Side-chain chemistry of a nanobody against a phage baseplate protein

A surface that mixes charged side chains, hydrophobic patches and glycine-rich loops poses an awkward chemical problem. A binder has to cover the nonpolar parts while replacing the hydrogen bonds that the polar parts would otherwise make with water. The target here, baseplate assembly protein V from the Megasphaera prophage MuMc02, presented such a mixture. All structures and outcomes below were computational predictions, untested by experiment.

The target sequence, possibly a single domain of the protein: MATDIYKVLARCIRVGRVSSVDTANASARVTFPDHDDIVSAPLKVLMRGCKSAKDFWMPAVDDQVLCLFIADSGGKGSGAGYVLGTIYSTVDTPPGGGSRVLNVPDDLVINCGSLKVNAGGGDVTVNGISLVSHVHGGVSSGGSNTGKPQ

The starting binder, a nanobody of 124 residues: QVQLVESGGSLVQPGGSLRLSCAASGRSVSDLDMGWFRQAPGKEREFVAAIFRGDGSANYADSAKGRFTLSRDNTKNTVYLQMNSLKPDDTAVYYCAADIDGMPYISPDLDLYWGQGTQVTVSS

Here is the predicted structure of the unmutated complex.
């Protein structure tokens, strides 16, 4: 007999809250407030690149996440579950404004063949020091080093 | 096709321990995701613990963490809930549930197989 497709979809696409993370395995466990805070098995976190072109991120505990679940249609083991991304909310509010923001509390590592920044008349600054217009003091001809950028 | 029979519920003093059993038939417990739920009088059924097939990973409700341990014995086709440091708030009928469809969570919204329940009473 046909299964109620709406009931099936409601089981397979859920919003939850991260209860724990395992960065070594790129997985997270998720709770579902609409189901009495039932905790999931470990779910794999979706990445935009995993082989040679790696793109790594992890959600944090208490992040609101969108999940996709696939039952084991063959009965040979557990089905699969995936974390697709995090969702802003009234508690975890977006940064606001019109800028595109990448806020990384830990290190940001960029490995690439080259990095080109076209700032469109703008600049790149590190702790207030301009890449484009910084200066060096303490200069004279000879074997001495310049001062730090300012 | 899957039948579950709970046992081990009894009257205990606060601070005591019990081990609940859920014997499965019709399918190996190694091919089931299994959980325990409980229902106190006048309350809704609430999640206690779940153990998933494959690596046997287990999850616990906050009220159970550190006090309850879920384990599986494939030779007896049985899942056990070891309950320690019992409190009057743990008084409830405890139900075993099983999922055959392999969802990586266990919830009453799924088409679960249920046992008939076993009463646990912690006298205050």
């Amino acid at each position: 007999m046909a299964t109620d497709i709406y009931k099936v979809l409601a089981r397979c696409i859920r919003v939850g809250r991260v209860s724990s993370v395992d960065t070594a395995n790129a997985s997270a466990r998720v709770t579902f407030p609409d189901h009495d805070d039932i905790v999931s098995a470990p779910l794999k976190v979706l990445m935009r690149g995993c082989k040679s072109a790696k793109d790594f991120w992890m959600p944090a505990v208490d992040d609101q996440v969108l999940c996709l679940f696939i039952a084991d249609s063959g009965g040979k083991g557990s089905g699969a579950g995936y974390v697709l991304g995090t969702i802003y909310s009234t508690v975890d509010t977006p940064p606001g404004g019109g800028s595109r923001v990448l806020n990384v509390p830990d290190d940001l590592v960029i490995n690439c063949g080259s990095l080109k920044v076209n700032a469109g008349g703008g600049d790149v600054t590190v702790n207030g020091i301009s890449l484009v217009s910084h200066v060096h003091g303490g200069v004279s001809s000879g074997g001495s080093n310049t001062g730090k950028p300012q | 096709q899957v039948q579950l029979v709970e046992s081990g519920g009894s009257l205990v003093q606060p601070g005591g321990s019990l081990r609940l059993s859920c014997a499965a038939s019709g399918r190996s417990v190694s091919d089931l995701d299994m959980g325990w739920f409980r229902q106190a009088p006048g309350k809704e059924r609430e999640f206690v613990a779940a153990i998933f097939r494959g690596d046997g990973s287990a999850n616990y409700a906050d009220s159970a963490k550190g006090r309850f341990t879920l384990s599986r014995d494939n030779t007896k086709n049985t899942v056990y809930l070891q309950m320690n440091s019992l409190k009057p708030d743990d008084t409830a009928v405890y139900y075993c549930a099983a999922d055959i469809d392999g969802m990586p969570y266990i919830s009453p919204d799924l088409d679960l197989y249920w046992g008939q329940g076993t009463q646990v009473t912690v006298s205050s």

Numbering ran sequentially along each chain, with no antibody scheme. A script chose the swaps, all in the binder, and each trial was compared with the working design, the best one so far. At the outset this was the starting nanobody, which had no reliable placement on the target.

Trial 1 made G102R and L110I in CDR3, where neither old residue had a known partner. The variant was inferior by the score and was dropped. Its position on the target remained uncertain, so no contact could explain the effect of the added charge or the altered branching.

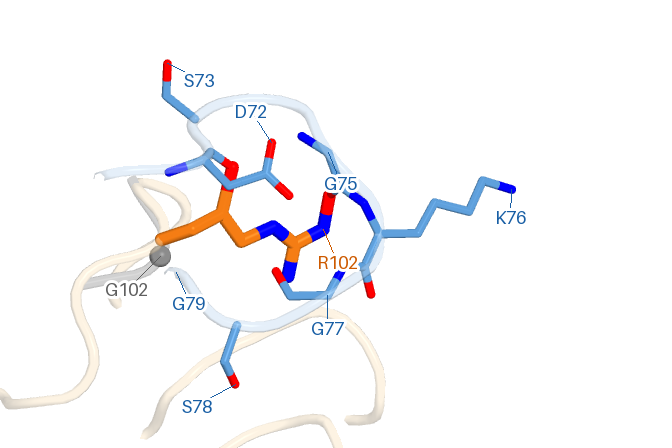
G102R near target D72, S73 and K76, with the old side chain in gray, the new one in orange and target residues in blue. Throughout, dashed lines are the polar contacts of just the one model drawn; only those that persist from model to model count as bonds in the text.

Trial 2 made N59L, replacing a CDR2 amide whose contacts were unknown with a hydrophobic group of similar size. By the score, the swap was inferior. The leucine had no dependable contacts either.

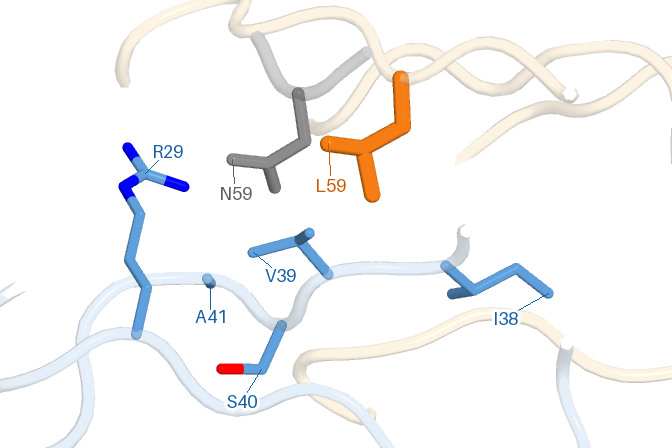
N59L with target R29, I38, V39 and S40.

Trial 3 combined G102Y and Y105F, adding a ring at one CDR3 position and removing a hydroxyl at another. Neither old residue had an assigned partner. The pair proved inferior by the score, and the binder still did not settle on the target.

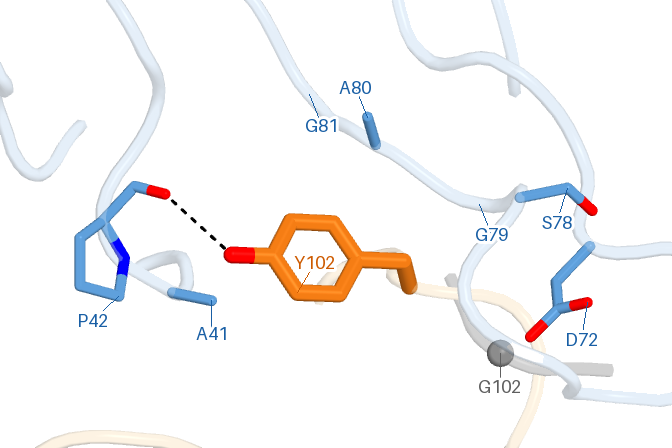
G102Y with target A41, P42, D72 and S78.

Trial 4 paired G102H with D111V, again at CDR3 positions without established contacts. The score marked this variant as inferior. With its placement unresolved, the effects of gaining an imidazole and losing a carboxylate could not be read.

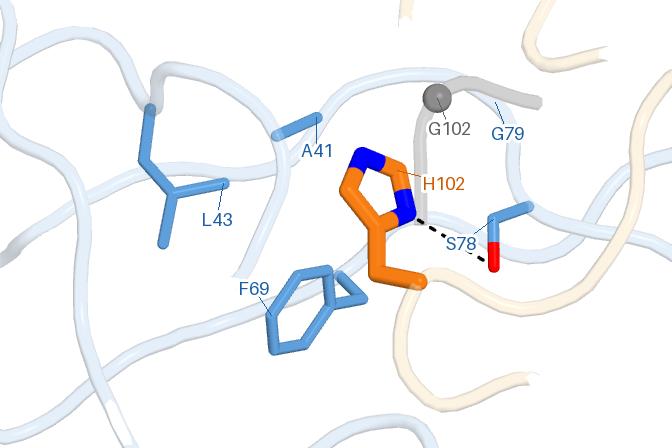
G102H with target A41, L43 and F69, the old binder being laid onto the new pose.

Trial 5 replaced two CDR3 aspartates of unknown role through D101P and D111G. The result was inferior by the score. Proline restricts a backbone and glycine loosens it, but no trustworthy complex emerged to show whether either effect mattered.

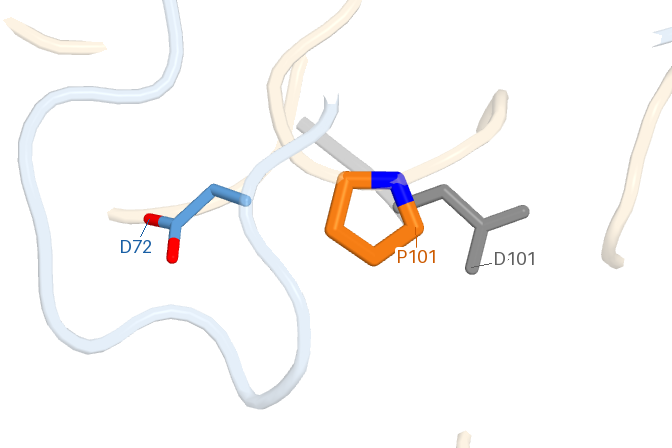
D101P beside target D72.

Trial 6 made D109W, exchanging a small CDR3 acid with no identified partner for a large aromatic group. It came out inferior by the score. The extra surface for packing did not bring a well-defined interface.

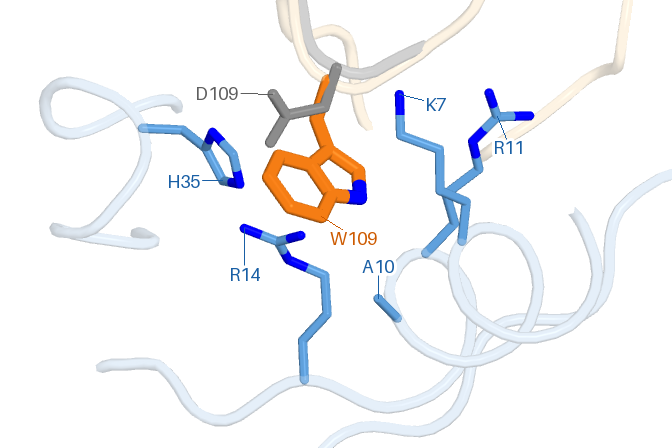
D109W with target K7, R11, R14 and H35.

Trial 7 changed neighbors in CDR3 with G102T and M103F, neither old residue having contacts that could be trusted. This pair was inferior by the score. Both swaps added bulk or rigidity, but the docking stayed too uncertain to suggest a cause.

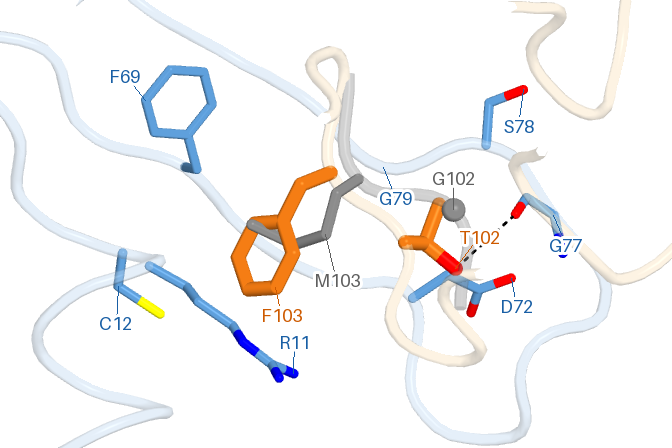
G102T and M103F with target R11, C12, F69 and D72.

Trial 8 made L110S, turning a CDR3 leucine with no known partner into a small polar residue. The score rated it inferior. Lost hydrophobic surface was a possible reason, though no reliable pose was available to support it.

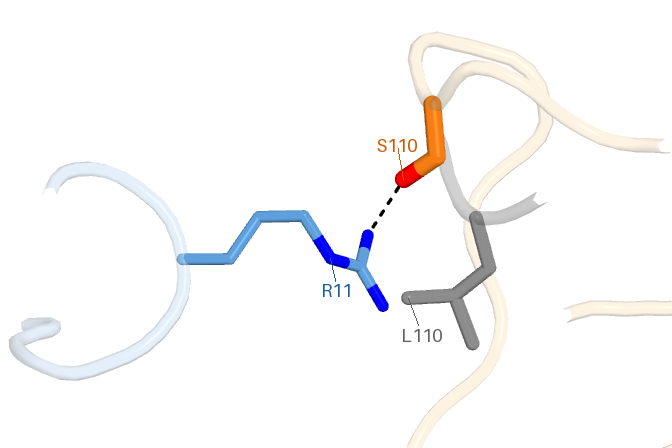
L110S beside target R11.

Trial 9 made Y105F alone, at a tyrosine whose contacts were still undefined. The variant was inferior by the score, leaving the starting nanobody as the working design. Only the hydroxyl had been removed, which suggested that it was useful, although this variant too lacked a credible placement.

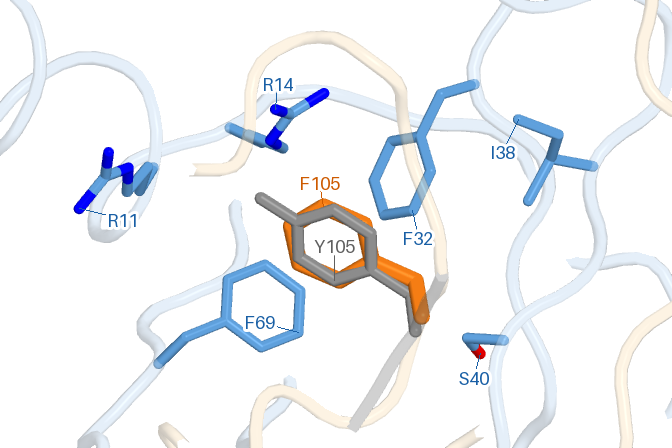
Y105F with target R11, R14, F32 and F69.

Trial 10 combined G54N in CDR2 with D101E in CDR3, where neither old residue had a defined contact. The pair was superior by the score and became the working design. The binder now took up a confident position, with its N54 resting against target S78 and its E101 backbone hydrogen bonded to the backbone of target D72. Both swaps thus lay against the same glycine-rich target loop and may have helped locate it, but their contributions could not be separated.

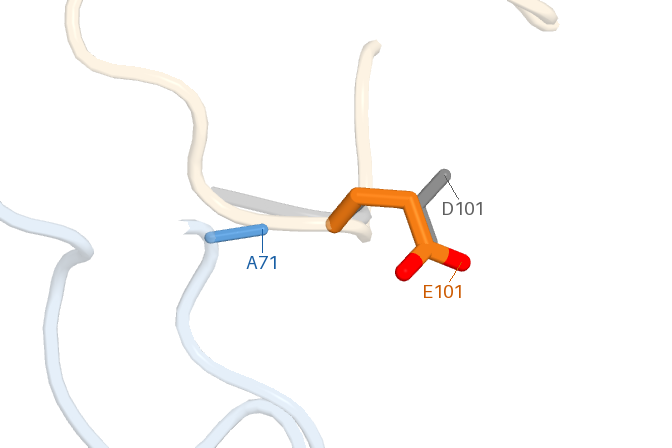
D101E beside target A71.

Trial 11 made N54L, where the asparagine had rested against target S78. The variant was level with the working design by the score, so asparagine stayed. Leucine made the same contact, and binder E101 gained a salt bridge to target R11 without any net benefit. At this stage, position 54 apparently did not need an amide.

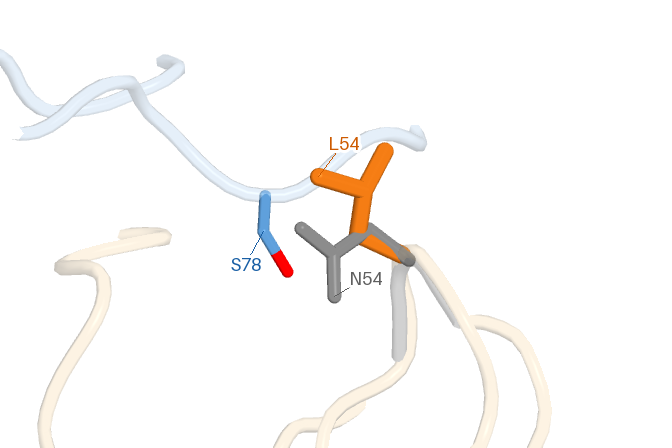
N54L beside target S78.

Trial 12 made S57D in CDR2 and P104G in CDR3. The serine had only grazed target R29 and P42. The proline had packed against target L43, F69 and A80 while forming a backbone hydrogen bond with target A41. By the score the variant was superior, and both swaps were carried forward.

Binder G104 kept the bond to A41 but gave up the packing, and D57 only brushed target R29. Elsewhere, binder N59 came to lie against target R29, binder G102 lost a backbone bond to target G79, and binder M103 lost its packing on target F69. These contacts did not readily explain the gain. Glycine may have let CDR3 relax, or the new acid may have suited the nearby arginine.

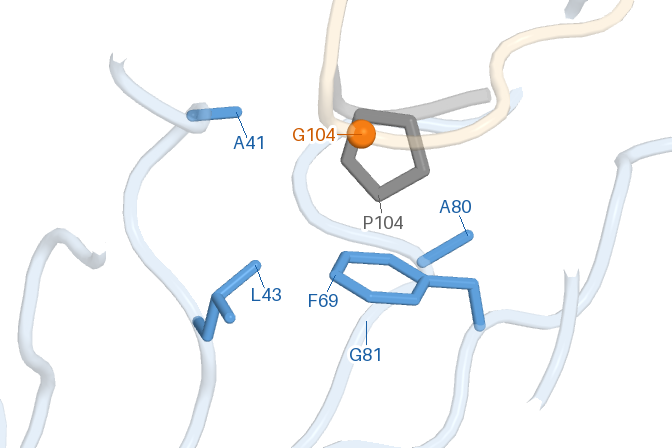
P104G with target A41, L43, F69 and A80.

Trial 13 made I106L and P108V in CDR3, where both old residues had only skimmed target I38. The score was essentially unchanged, and neither swap was kept. Binder L106 still skimmed I38, V108 had no lasting contact, and binder D109 gained a hydrogen bond to target H35. Such peripheral positions seemed to tolerate modest nonpolar changes.

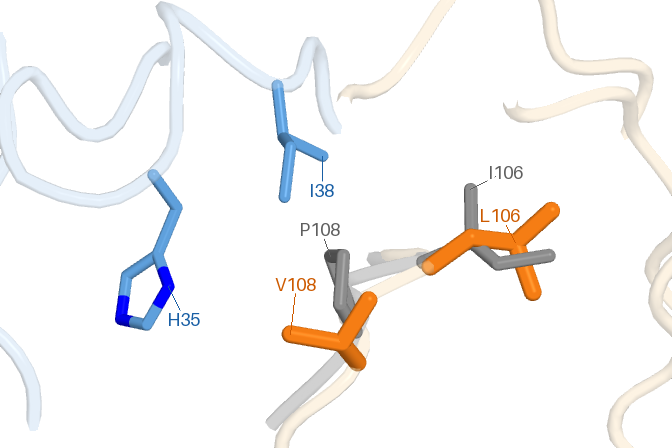
I106L and P108V with target H35 and I38.

Trial 14 made G102N, at a glycine in faint contact with target I70, D72 and A80. This single swap was superior by the score and joined the working design. The asparagine packed against target D72 and hydrogen bonded to its backbone. Binder R27 gained a bond to the backbone of target S73, binder D31 formed a salt bridge with target K76, and binder R53 packed against D72. In exchange, binder N59 left target R29 and binder Y105 lost a hydrogen bond to target R14.

A compact amide probably suited the exposed backbone of this loop and helped all three CDRs gather around it. Arginine, tyrosine, histidine and threonine had appeared here in inferior variants, but always with a second swap and before the binder had settled, so they were not clean comparisons.

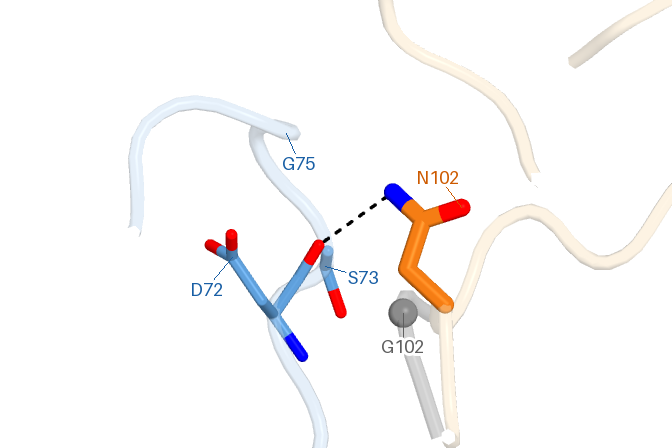
G102N with target D72, S73 and G75.

Trial 15 made S28T and D33N in CDR1, where neither old residue had touched the target consistently. The pair was inferior by the score and was discarded. The new residues made no steady contact either, yet the interactions of binder R27, D31 and R53 with target S73, K76 and D72 disappeared. One or both original residues may have supported the loops that made those contacts.

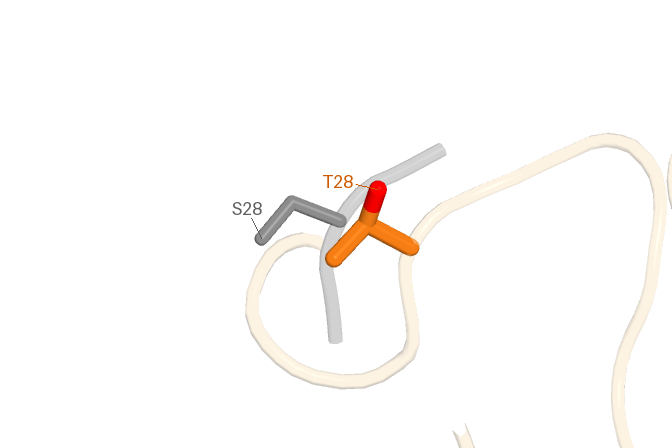
S28T, with no target residue close enough to be drawn.

Trial 16 made I100R and D109K in CDR3. The isoleucine had lightly touched target D72 and S73. The aspartate had hydrogen bonded to target H35 and, through its backbone, to target R11, but had also sat near the like charge of target D34. The variant was superior by the score and became the working design.

Binder K109 formed a salt bridge with target D36, while R100 only grazed target S73. Binder D31 now packed on target G75, and binder R53 and N54 bonded to the backbones of target G77 and S78. Binder F47 and A61 lost contact with target D37, and binder D62 no longer lay close to that like charge. Replacing repulsion with attraction along this acidic loop was a plausible explanation, though the lysine was never tested alone.

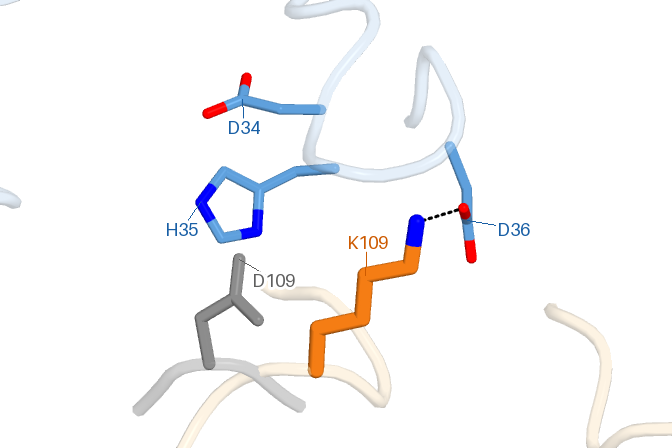
D109K with target D34, H35 and D36.

Trial 17 made G104N and P108L in CDR3. The glycine had shared a backbone hydrogen bond with target A41, and the proline had lain at the fringe of target D36 and I38. The variant was far inferior by the score and was rejected. It no longer had a reliable position on the target. Since position 108 had accepted valine earlier, suspicion fell on asparagine at 104, but neither swap was isolated. Proline had fitted at 104, so size alone seemed an unlikely cause, and a polar amide may have been unwelcome near target L43 and F69.

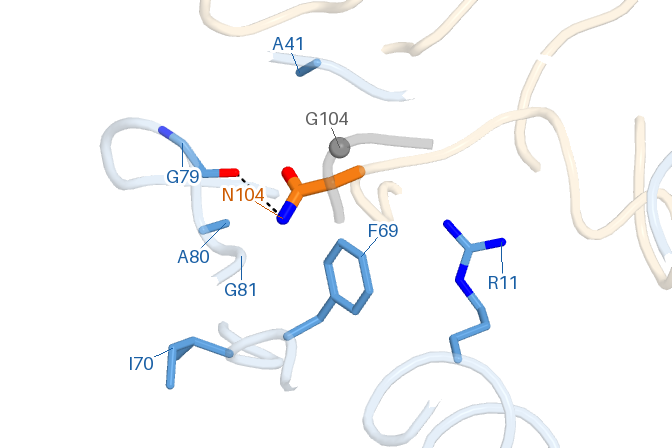
G104N with target A41, F69, I70 and A80.

The best design overall came from trial 16 and carried G54N, S57D, I100R, D101E, N102N's parent swap G102N, P104G and D109K. It was far superior to the start by the score, with a confidently predicted interface.

Its sequence: QVQLVESGGSLVQPGGSLRLSCAASGRSVSDLDMGWFRQAPGKEREFVAAIFRNDGDANYADSAKGRFTLSRDNTKNTVYLQMNSLKPDDTAVYYCAADRENMGYISPKLDLYWGQGTQVTVSS

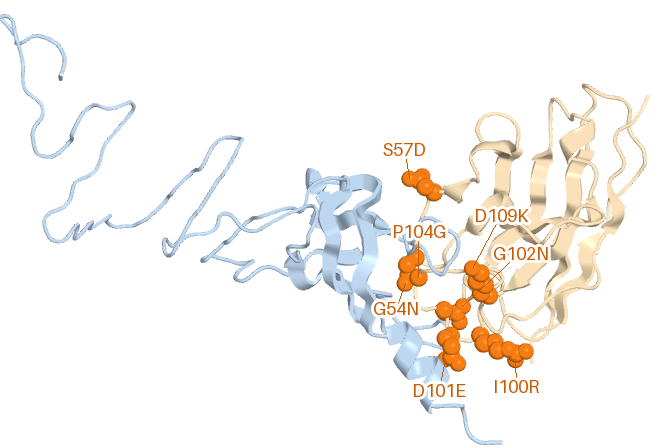
The whole final complex, with the target in pale blue, the binder in pale orange and side chains that differ from the start as orange spheres.

The predictions favored a CDR3 with a largely nonpolar core. Binder M103 packed against target R11, C12, F69, I70 and A71, while Y105 lay among target R11, R14, F32, H35, S40 and F69. Binder L110 covered target R11 and H35, and G104 paired with the backbone of target A41. Alongside, binder F47, F52 and N59 covered the target stretch from I38 to A41.

Around that core, the predictions favored polar partners for the target loop from D72 to S78, above all asparagine at binder position 102, supported by R27, R53, N54 and the backbone of E101. Charges were matched, with binder D31, D55 and D99 facing target K76, R29 and R11, and binder R53 and K109 facing target D72 and D36. The models argued against removing the Y105 hydroxyl, shrinking L110 to serine or placing leucine at 59, although those trials lacked a reliable pose. With less certainty about the individual swaps, they also discouraged an acid at 109, the pairing of G104N with P108L, and disturbing binder S28 and D33 together, even though neither steadily touched the target.